Mutations in a minibinder against a DUF6471 domain-containing protein

The target was a DUF6471 domain-containing protein from Burkholderiaceae.

Target sequence: MSDADPPWAGLASRVVRVVLARKDFSYAQLSEALSSVRVRESERSLASRVSRGRIKLELLLQILSVTGAKIPSLWDEALCASGTWEHRASAVVAAELSRQPTVTIDELALRMVRLGADLTEKTLASHLSRGTLSLPEFLQCLVALGSSSLERYVDYEDLIAAVQVTNNAQVE

Starting binder sequence: SLAEKFYEAFTKMSDEEIIETIKNAEKAHAEFVENSSDLDDDEVVEAYLAYQKLRNAALIVLQEHAQQ

The two are predicted to dock like this:
Amino acid sequence: MSDADPPWAGLASRVVRVVLARKDFSYAQLSEALSSVRVRESERSLASRVSRGRIKLELLLQILSVTGAKIPSLWDEALCASGTWEHRASAVVAAELSRQPTVTIDELALRMVRLGADLTEKTLASHLSRGTLSLPEFLQCLVALGSSSLERYVDYEDLIAAVQVTNNAQVE
Amino acid sequence: SLAEKFYEAFTKMSDEEIIETIKNAEKAHAEFVENSSDLDDDEVVEAYLAYQKLRNAALIVLQEHAQQ
């Protein structure tokens, strides 16, 4: 897995920081709360990963759960499912894909590559099946699908900034 | 093609039958992935792509019914 493009890693960091700010959670409180979903990560390690945007979608979902943050209604069934957090991450992306059933995985991978993702259809399919998509990749996926599911935590300015940086390196 | 075969099959089903088929396929795929911890990625990818073709065909038929 290559490093995420800087604007998308920065956007992933911002999503988490907005969630925490809205719930008035410190990283110390988050570290303690995450033990309830069997995530054993120190306050300093969490702060480091969040600041760098080195976050899997799975971890965002765990954070939303333990902080009581609002989730899109589209994700309700996926997050109510019993099973691993990887399975829930896979189900969240499946819910997003269900809104655009004419978009094949091949086409989604192409759109995500245009947004700076470093992946193939095979790698994307593996991530989608196993629930191992990174948060930067998930954000690229949402933009590629035209989804507004994270609009509570990512505003239009943030999306424009990431797209503008991607366009500066653009092939199209 | 597999996608065309799924589509044709779903056009002959009620919405309730289509929805049940999606739920069963989703459960089966989740169980496959859970039981494939020492995975050949090629097998997981092939299974996922087939599952997505089934799901997409079903959703397209459901959308067409809703627009009628």

All structures were computer models, and every effect on binding was predicted from their interfaces rather than measured.

1. The first variant, V44D/L49I, changed the binder's third helix, where V44 lay against target R130 and L49 against target I105, E121 and A125. It showed far poorer predicted binding than the starting design, and no reliable complex emerged. Aspartate is costly to shield from water, and isoleucine branches closer to the backbone than leucine, so either mutation could have spoiled the fit.

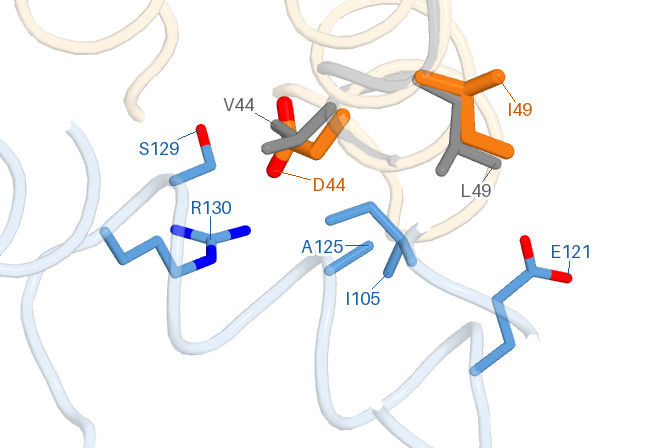
V44D/L49I is overlaid on the earlier pose near target I105, E121, A125 and R130, with old side chains gray, new ones orange and target residues blue. Dashes in these pictures mark polar contacts in a single prediction; the description keeps to bonds found in a majority of the models.

2. V45L enlarged a binder side chain that rested on K122, A125 and S126 in a target helix. For binding to the target, the mutation was predicted to be very harmful. The binder could no longer be placed with confidence, which suggested that there was too little room for leucine between the helices.

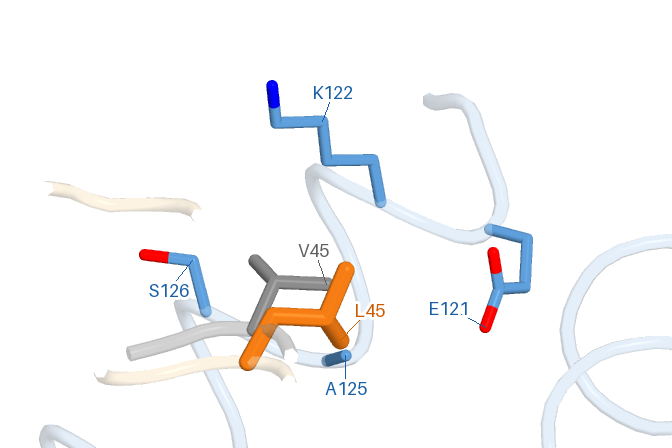
V45L is shown with target E121, K122, A125 and S126.

3. N56I/Q63Y replaced two polar binder residues that touched P101 in a target loop, with N56 also hydrogen bonding to its backbone. Predicted binding after these mutations was much weaker, and the model gave no dependable pose. Isoleucine's side chain cannot make that hydrogen bond, although the bulk of tyrosine could also have been responsible.

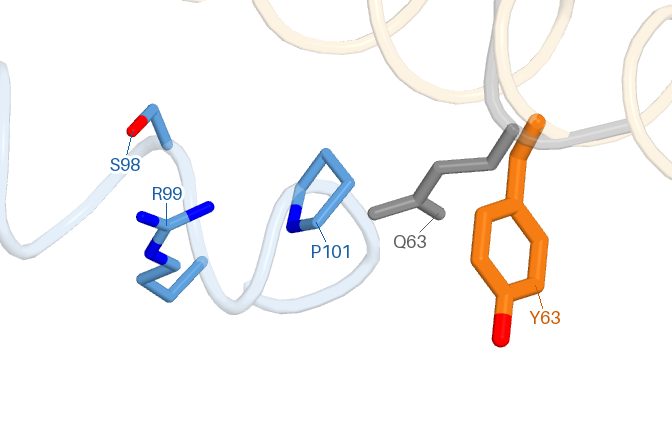
Q63Y is superimposed on the earlier pose beside target S98, R99 and P101.

4. Y48F removed the hydroxyl from a binder tyrosine nestled among target I105, A125, L128 and S129. The variant showed far poorer predicted binding and had no trustworthy placement. Tyrosine's polar tip may have mattered, but no hydrogen bond had been identified for it, so the contacts did not explain the size of the loss.

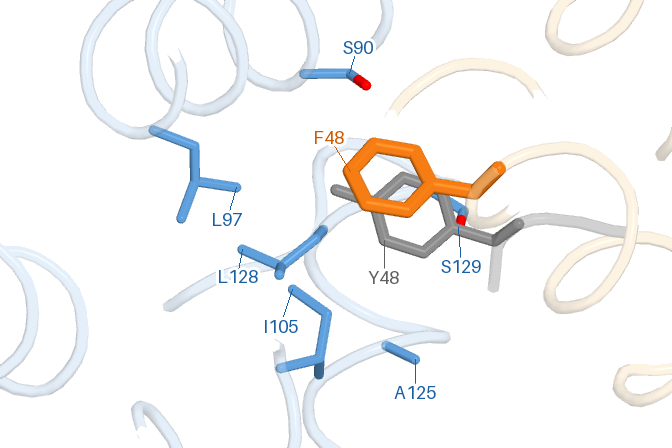
Y48F is shown among target L97, I105, A125, L128 and S129.

5. In D41E/I60F, the binder's D41 had formed a hydrogen bond with target S126 and a salt bridge with R130, while I60 had touched target P101 and T102. The pair was predicted to be harmful to binding. E41 preserved the polar interactions and also leaned on S126, whereas F60 touched only T102. Losing the proline contact was a plausible cause, though the longer acid might have contributed.

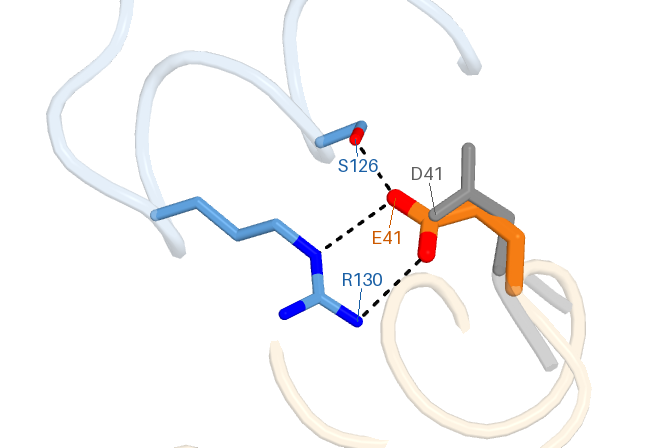
D41E is shown with target S126 and R130.

6. Y48L put a smaller, nonaromatic side chain in place of the binder tyrosine that met target I105, A125, L128 and S129. Modelled binding was much weaker, again without a credible pose. Together with Y48F, this suggested that hydrophobicity alone was insufficient and that the site favored the full shape and polarity of tyrosine.

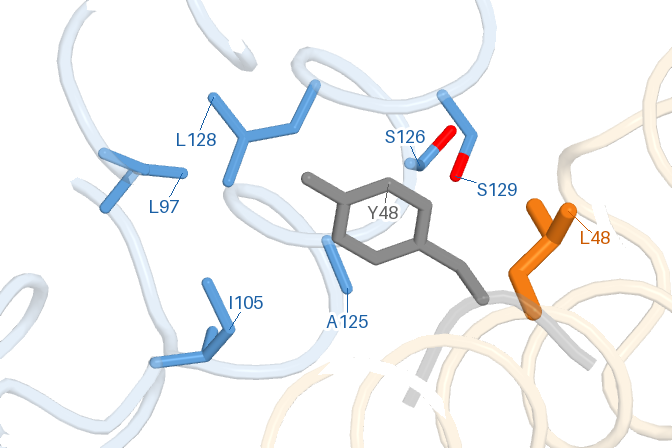
Y48L is shown with target I105, A125, L128 and S129.

7. V45A/A50T shortened the binder valine facing target K122, A125 and S126, and changed an alanine that made no persistent target contact. The variant showed better predicted binding and became the current lead. A45 touched only K122, and T50 stayed out of the interface. The binder also lost its D41 hydrogen bond to target S126 and its D42 salt bridge to target K122, so added contacts did not explain the gain. Given V45L, relief of crowding was a reasonable inference, but A50T was never tested separately.

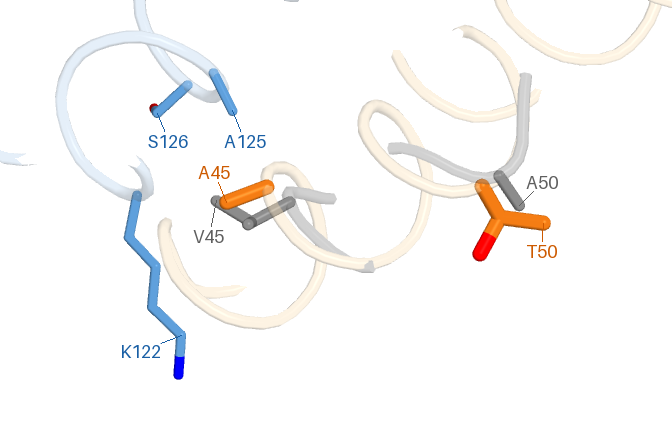
V45A/A50T is shown with target K122, A125 and S126.

8. N56L/Q63L, made on the current lead, removed the binder's N56 hydrogen bond to the target P101 backbone and replaced Q63, which touched the same proline. For binding, the pair was predicted to be very harmful, and no reliable complex was obtained. As in variant 3, hydrophobic replacements may have left a backbone group without its polar partner, but the two positions were not separated.

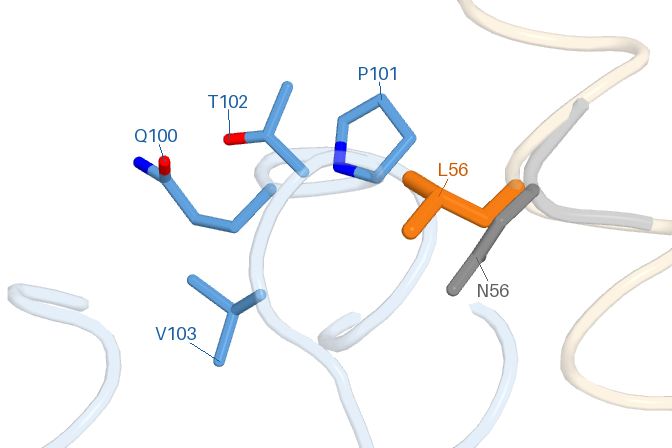
N56L is overlaid on the earlier pose near target Q100, P101, T102 and V103.

9. N56M/L59V changed the binder asparagine bonded to the target P101 backbone, along with a leucine that covered target S98 and P101. Binding was predicted to be much weaker. M56 reached target L97, S98 and P101 but made no hydrogen bond. V59 kept only P101, and binder I60 lost touch with target T102. The new methionine contacts apparently could not offset the missing bond, the shorter side chain at 59, or both.

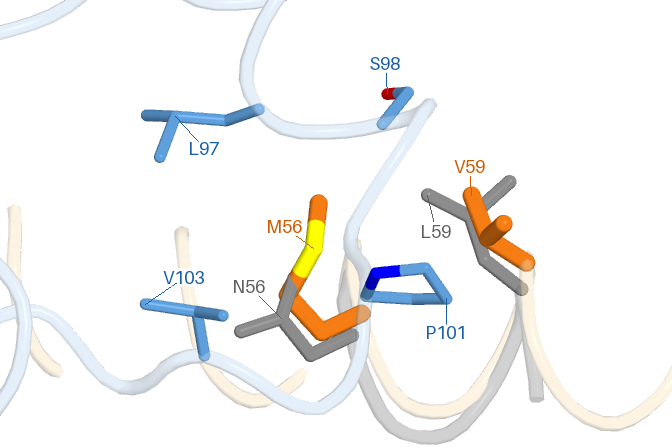
N56M/L59V is shown with target L97, S98, P101 and V103.

10. D41S/R55N removed two binder charges. In the current lead, D41 touched target S126 and formed a salt bridge with R130, while R55 lay against target A94 and hydrogen bonded to its backbone and to S98. The variant showed far poorer predicted binding, with no dependable pose. Serine cannot form a salt bridge and asparagine lacks arginine's reach, so either loss could have mattered.

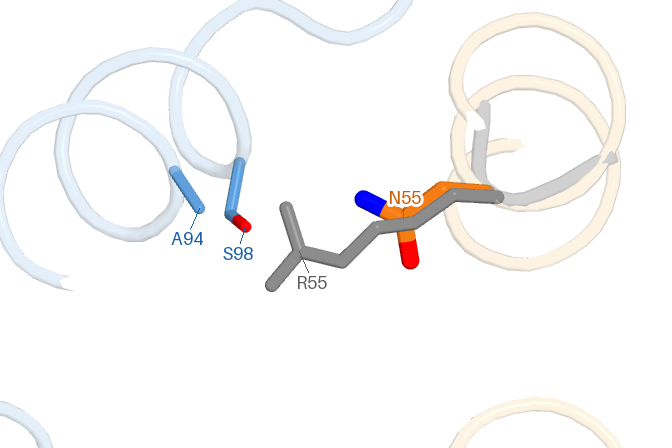
R55N is superimposed on the earlier pose beside target A94 and S98.

11. L49G stripped away the binder side chain that contacted target I105, E121 and A125. The mutation was predicted to be very harmful to binding, and the binder's position became uncertain. Glycine probably left a gap in the hydrophobic packing, and its flexibility may also have destabilized the helix.

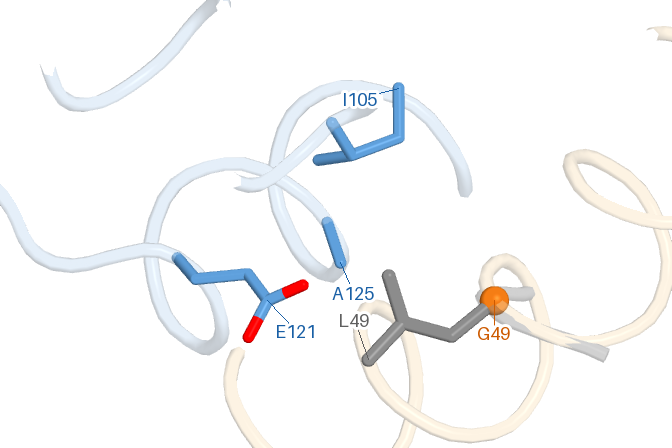
L49G is overlaid on the earlier pose near target I105, E121 and A125.

12. Q52M replaced a binder glutamine that rested against target I105. Predicted binding after Q52M was stronger, and the variant became the current lead. M52 kept the I105 contact and also reached target L97. A flexible, nonpolar side chain likely suited these hydrophobic residues better than an amide did. The gain came even though binder R55 lost its hydrogen bond to target S98.

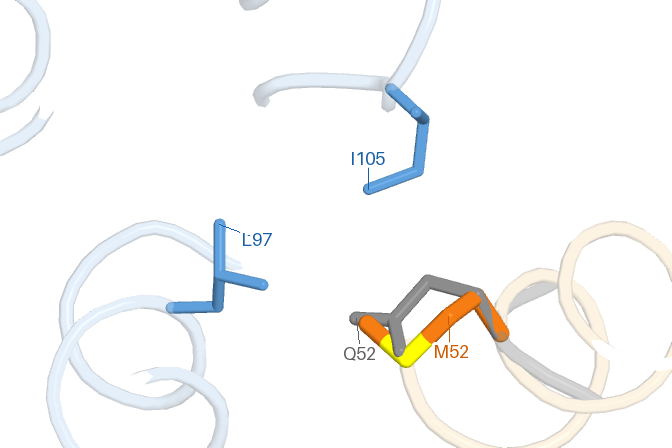
Q52M is shown with target L97 and I105.

13. E34Y/L39W introduced two aromatic residues into the binder. E34, in the second helix, had no lasting target contact, while L39, in the following loop, hydrogen bonded through its backbone to target R130. The variant showed essentially unchanged predicted binding and was not carried forward. Neither new residue engaged the target consistently, and the backbone bond disappeared. That bond therefore seemed dispensable, at least in this combination.

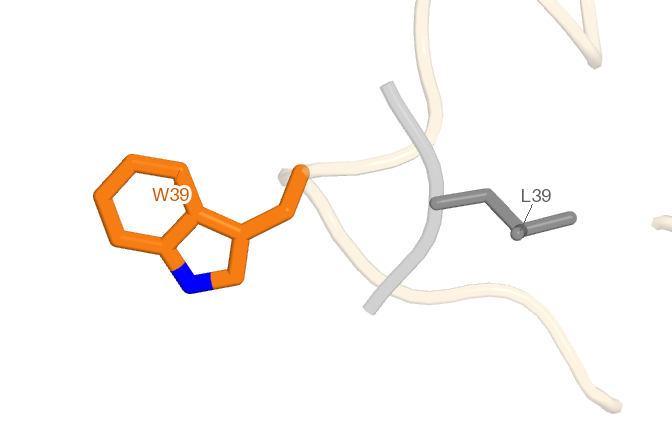
L39W is shown with the old binder laid onto the new pose and no target residue close enough to draw.

14. D41T/R55Y replaced the binder aspartate paired with target R130 and the arginine that touched target A94 and bonded to its backbone. For binding to the target, the pair was predicted to be very harmful. No credible pose remained. As in variant 10, both charged side chains were lost together, so the damage could not be assigned to either.

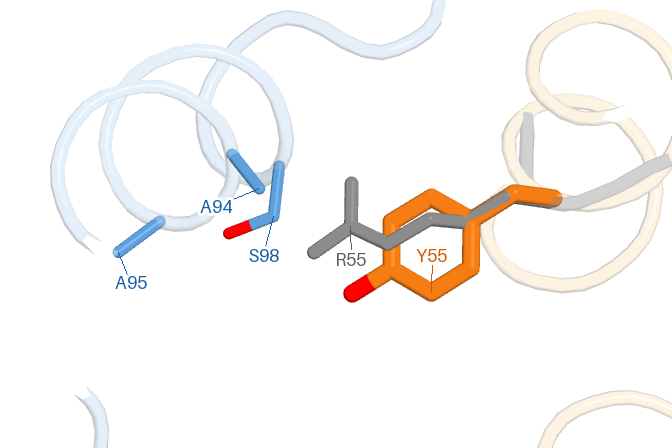
R55Y is shown with target A94, A95 and S98.

15. E34R/R55Y reversed the charge of a binder residue with no regular target contact and again replaced the arginine bonded to the target A94 backbone. Computed binding was much weaker. R34 stayed clear of the target, and Y55 only grazed target S98. Binder D41 gained contact with target S126, and binder E46 formed a salt bridge with target K122, but these apparently did not compensate. The lost hold on A94 was the likelier cause.

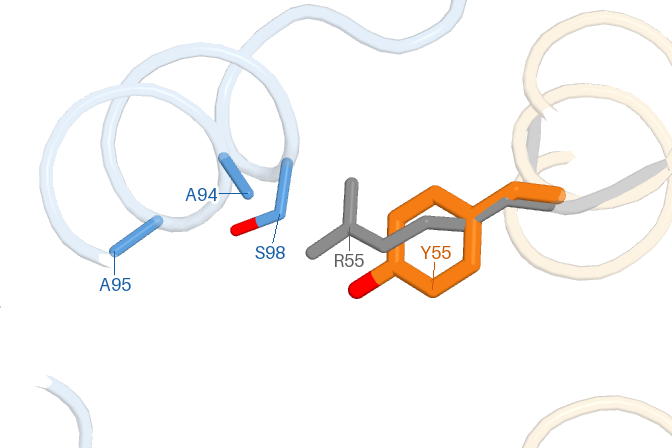
R55Y is shown beside target A94, A95 and S98.

16. E34A/L39V shortened both the binder glutamate that lay outside the interface and the loop leucine whose backbone bonded to target R130. The variant showed better predicted binding and became the current lead. A34 made no persistent contact, and V39 kept the backbone bond. Elsewhere in the binder, S36 gained a hydrogen bond to target R130, A45 met target S126, and E46 formed a salt bridge with target K122. The benefit was probably indirect, perhaps from a small settling of the loop and helix, and could not be credited to one mutation.

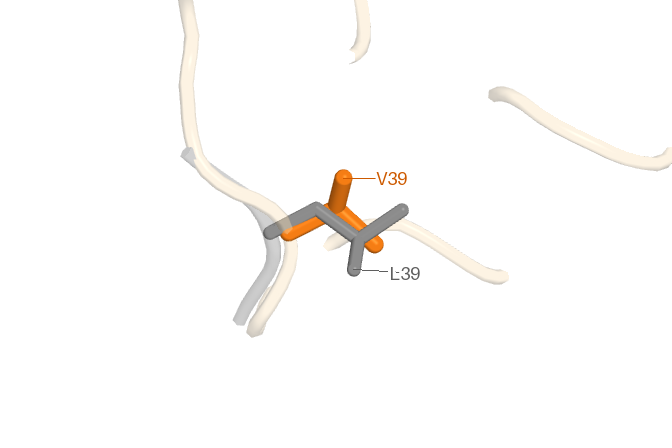
L39V is shown with no target residue near enough to draw.

17. R55Y alone replaced the binder arginine that lay against target A94 and hydrogen bonded to its backbone. The mutation was predicted to be very harmful to binding. Y55 merely brushed target S98, and binder M52 lost its contact with target L97. R55Y was thus damaging by itself and could have accounted for variants 14 and 15. The rigid ring probably could not reproduce the way arginine's long, flexible side chain reached the backbone.

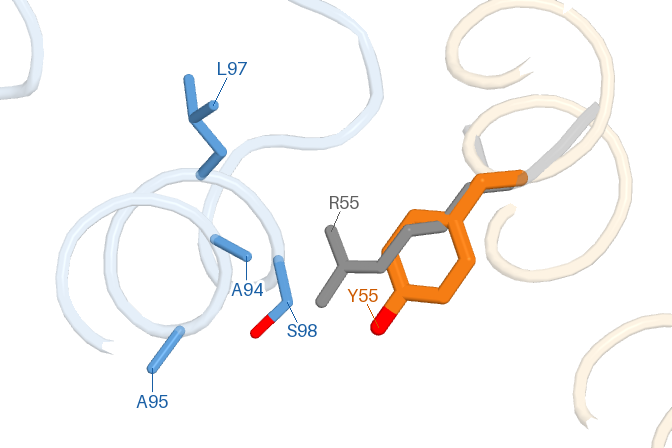
R55Y is shown with target A94, A95, L97 and S98.

The best design was variant 16, which carried E34A, L39V, V45A, A50T and Q52M. Its predicted binding was far better than that of the starting design, and its interface was modelled with confidence.

Final binder sequence: SLAEKFYEAFTKMSDEEIIETIKNAEKAHAEFVANSSDVDDDEVAEAYLTYMKLRNAALIVLQEHAQQ

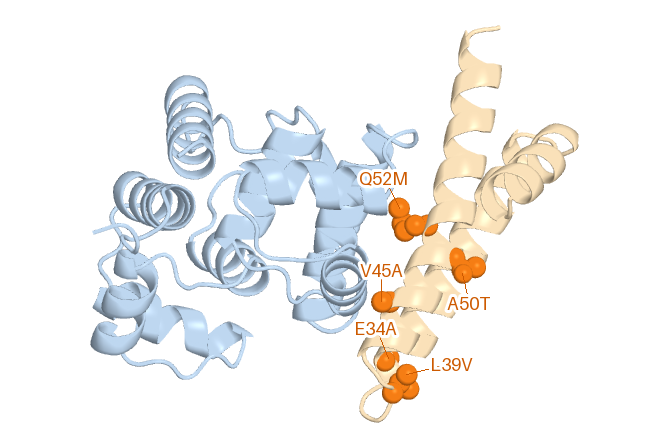
The final complex is shown with the target pale blue, the binder pale orange and the side chains that differ from the start as orange spheres.

For this target, the predictions favored an interface carried mainly by the binder's third helix. At its center, they preferred tyrosine at 48 against target I105, A125, L128 and S129, leucine at 49 against I105, E121 and A125, and methionine at 52 spanning L97 and I105. Position 45, facing the target helix around A125, appeared to need a small side chain.

Polar interactions flanked this center in the favored models. Binder R55 and N56 bonded to the target backbone at A94 and P101, respectively, while binder L59, I60 and Q63 covered P101. At the other end, target R130 was met by binder S36, the V39 backbone, D41 and V44. Target K122 paired with binder E46, and target S129 bonded to binder H29. The evidence for R55 was direct, whereas positions 41, 44, 56, 59, 60 and 63 were changed only in pairs.

The predictions argued against leucine at 45, phenylalanine or leucine at 48, glycine at 49 and tyrosine at 55. More tentatively, they discouraged hydrophobic replacements for N56 and removal of the negative charge at 41.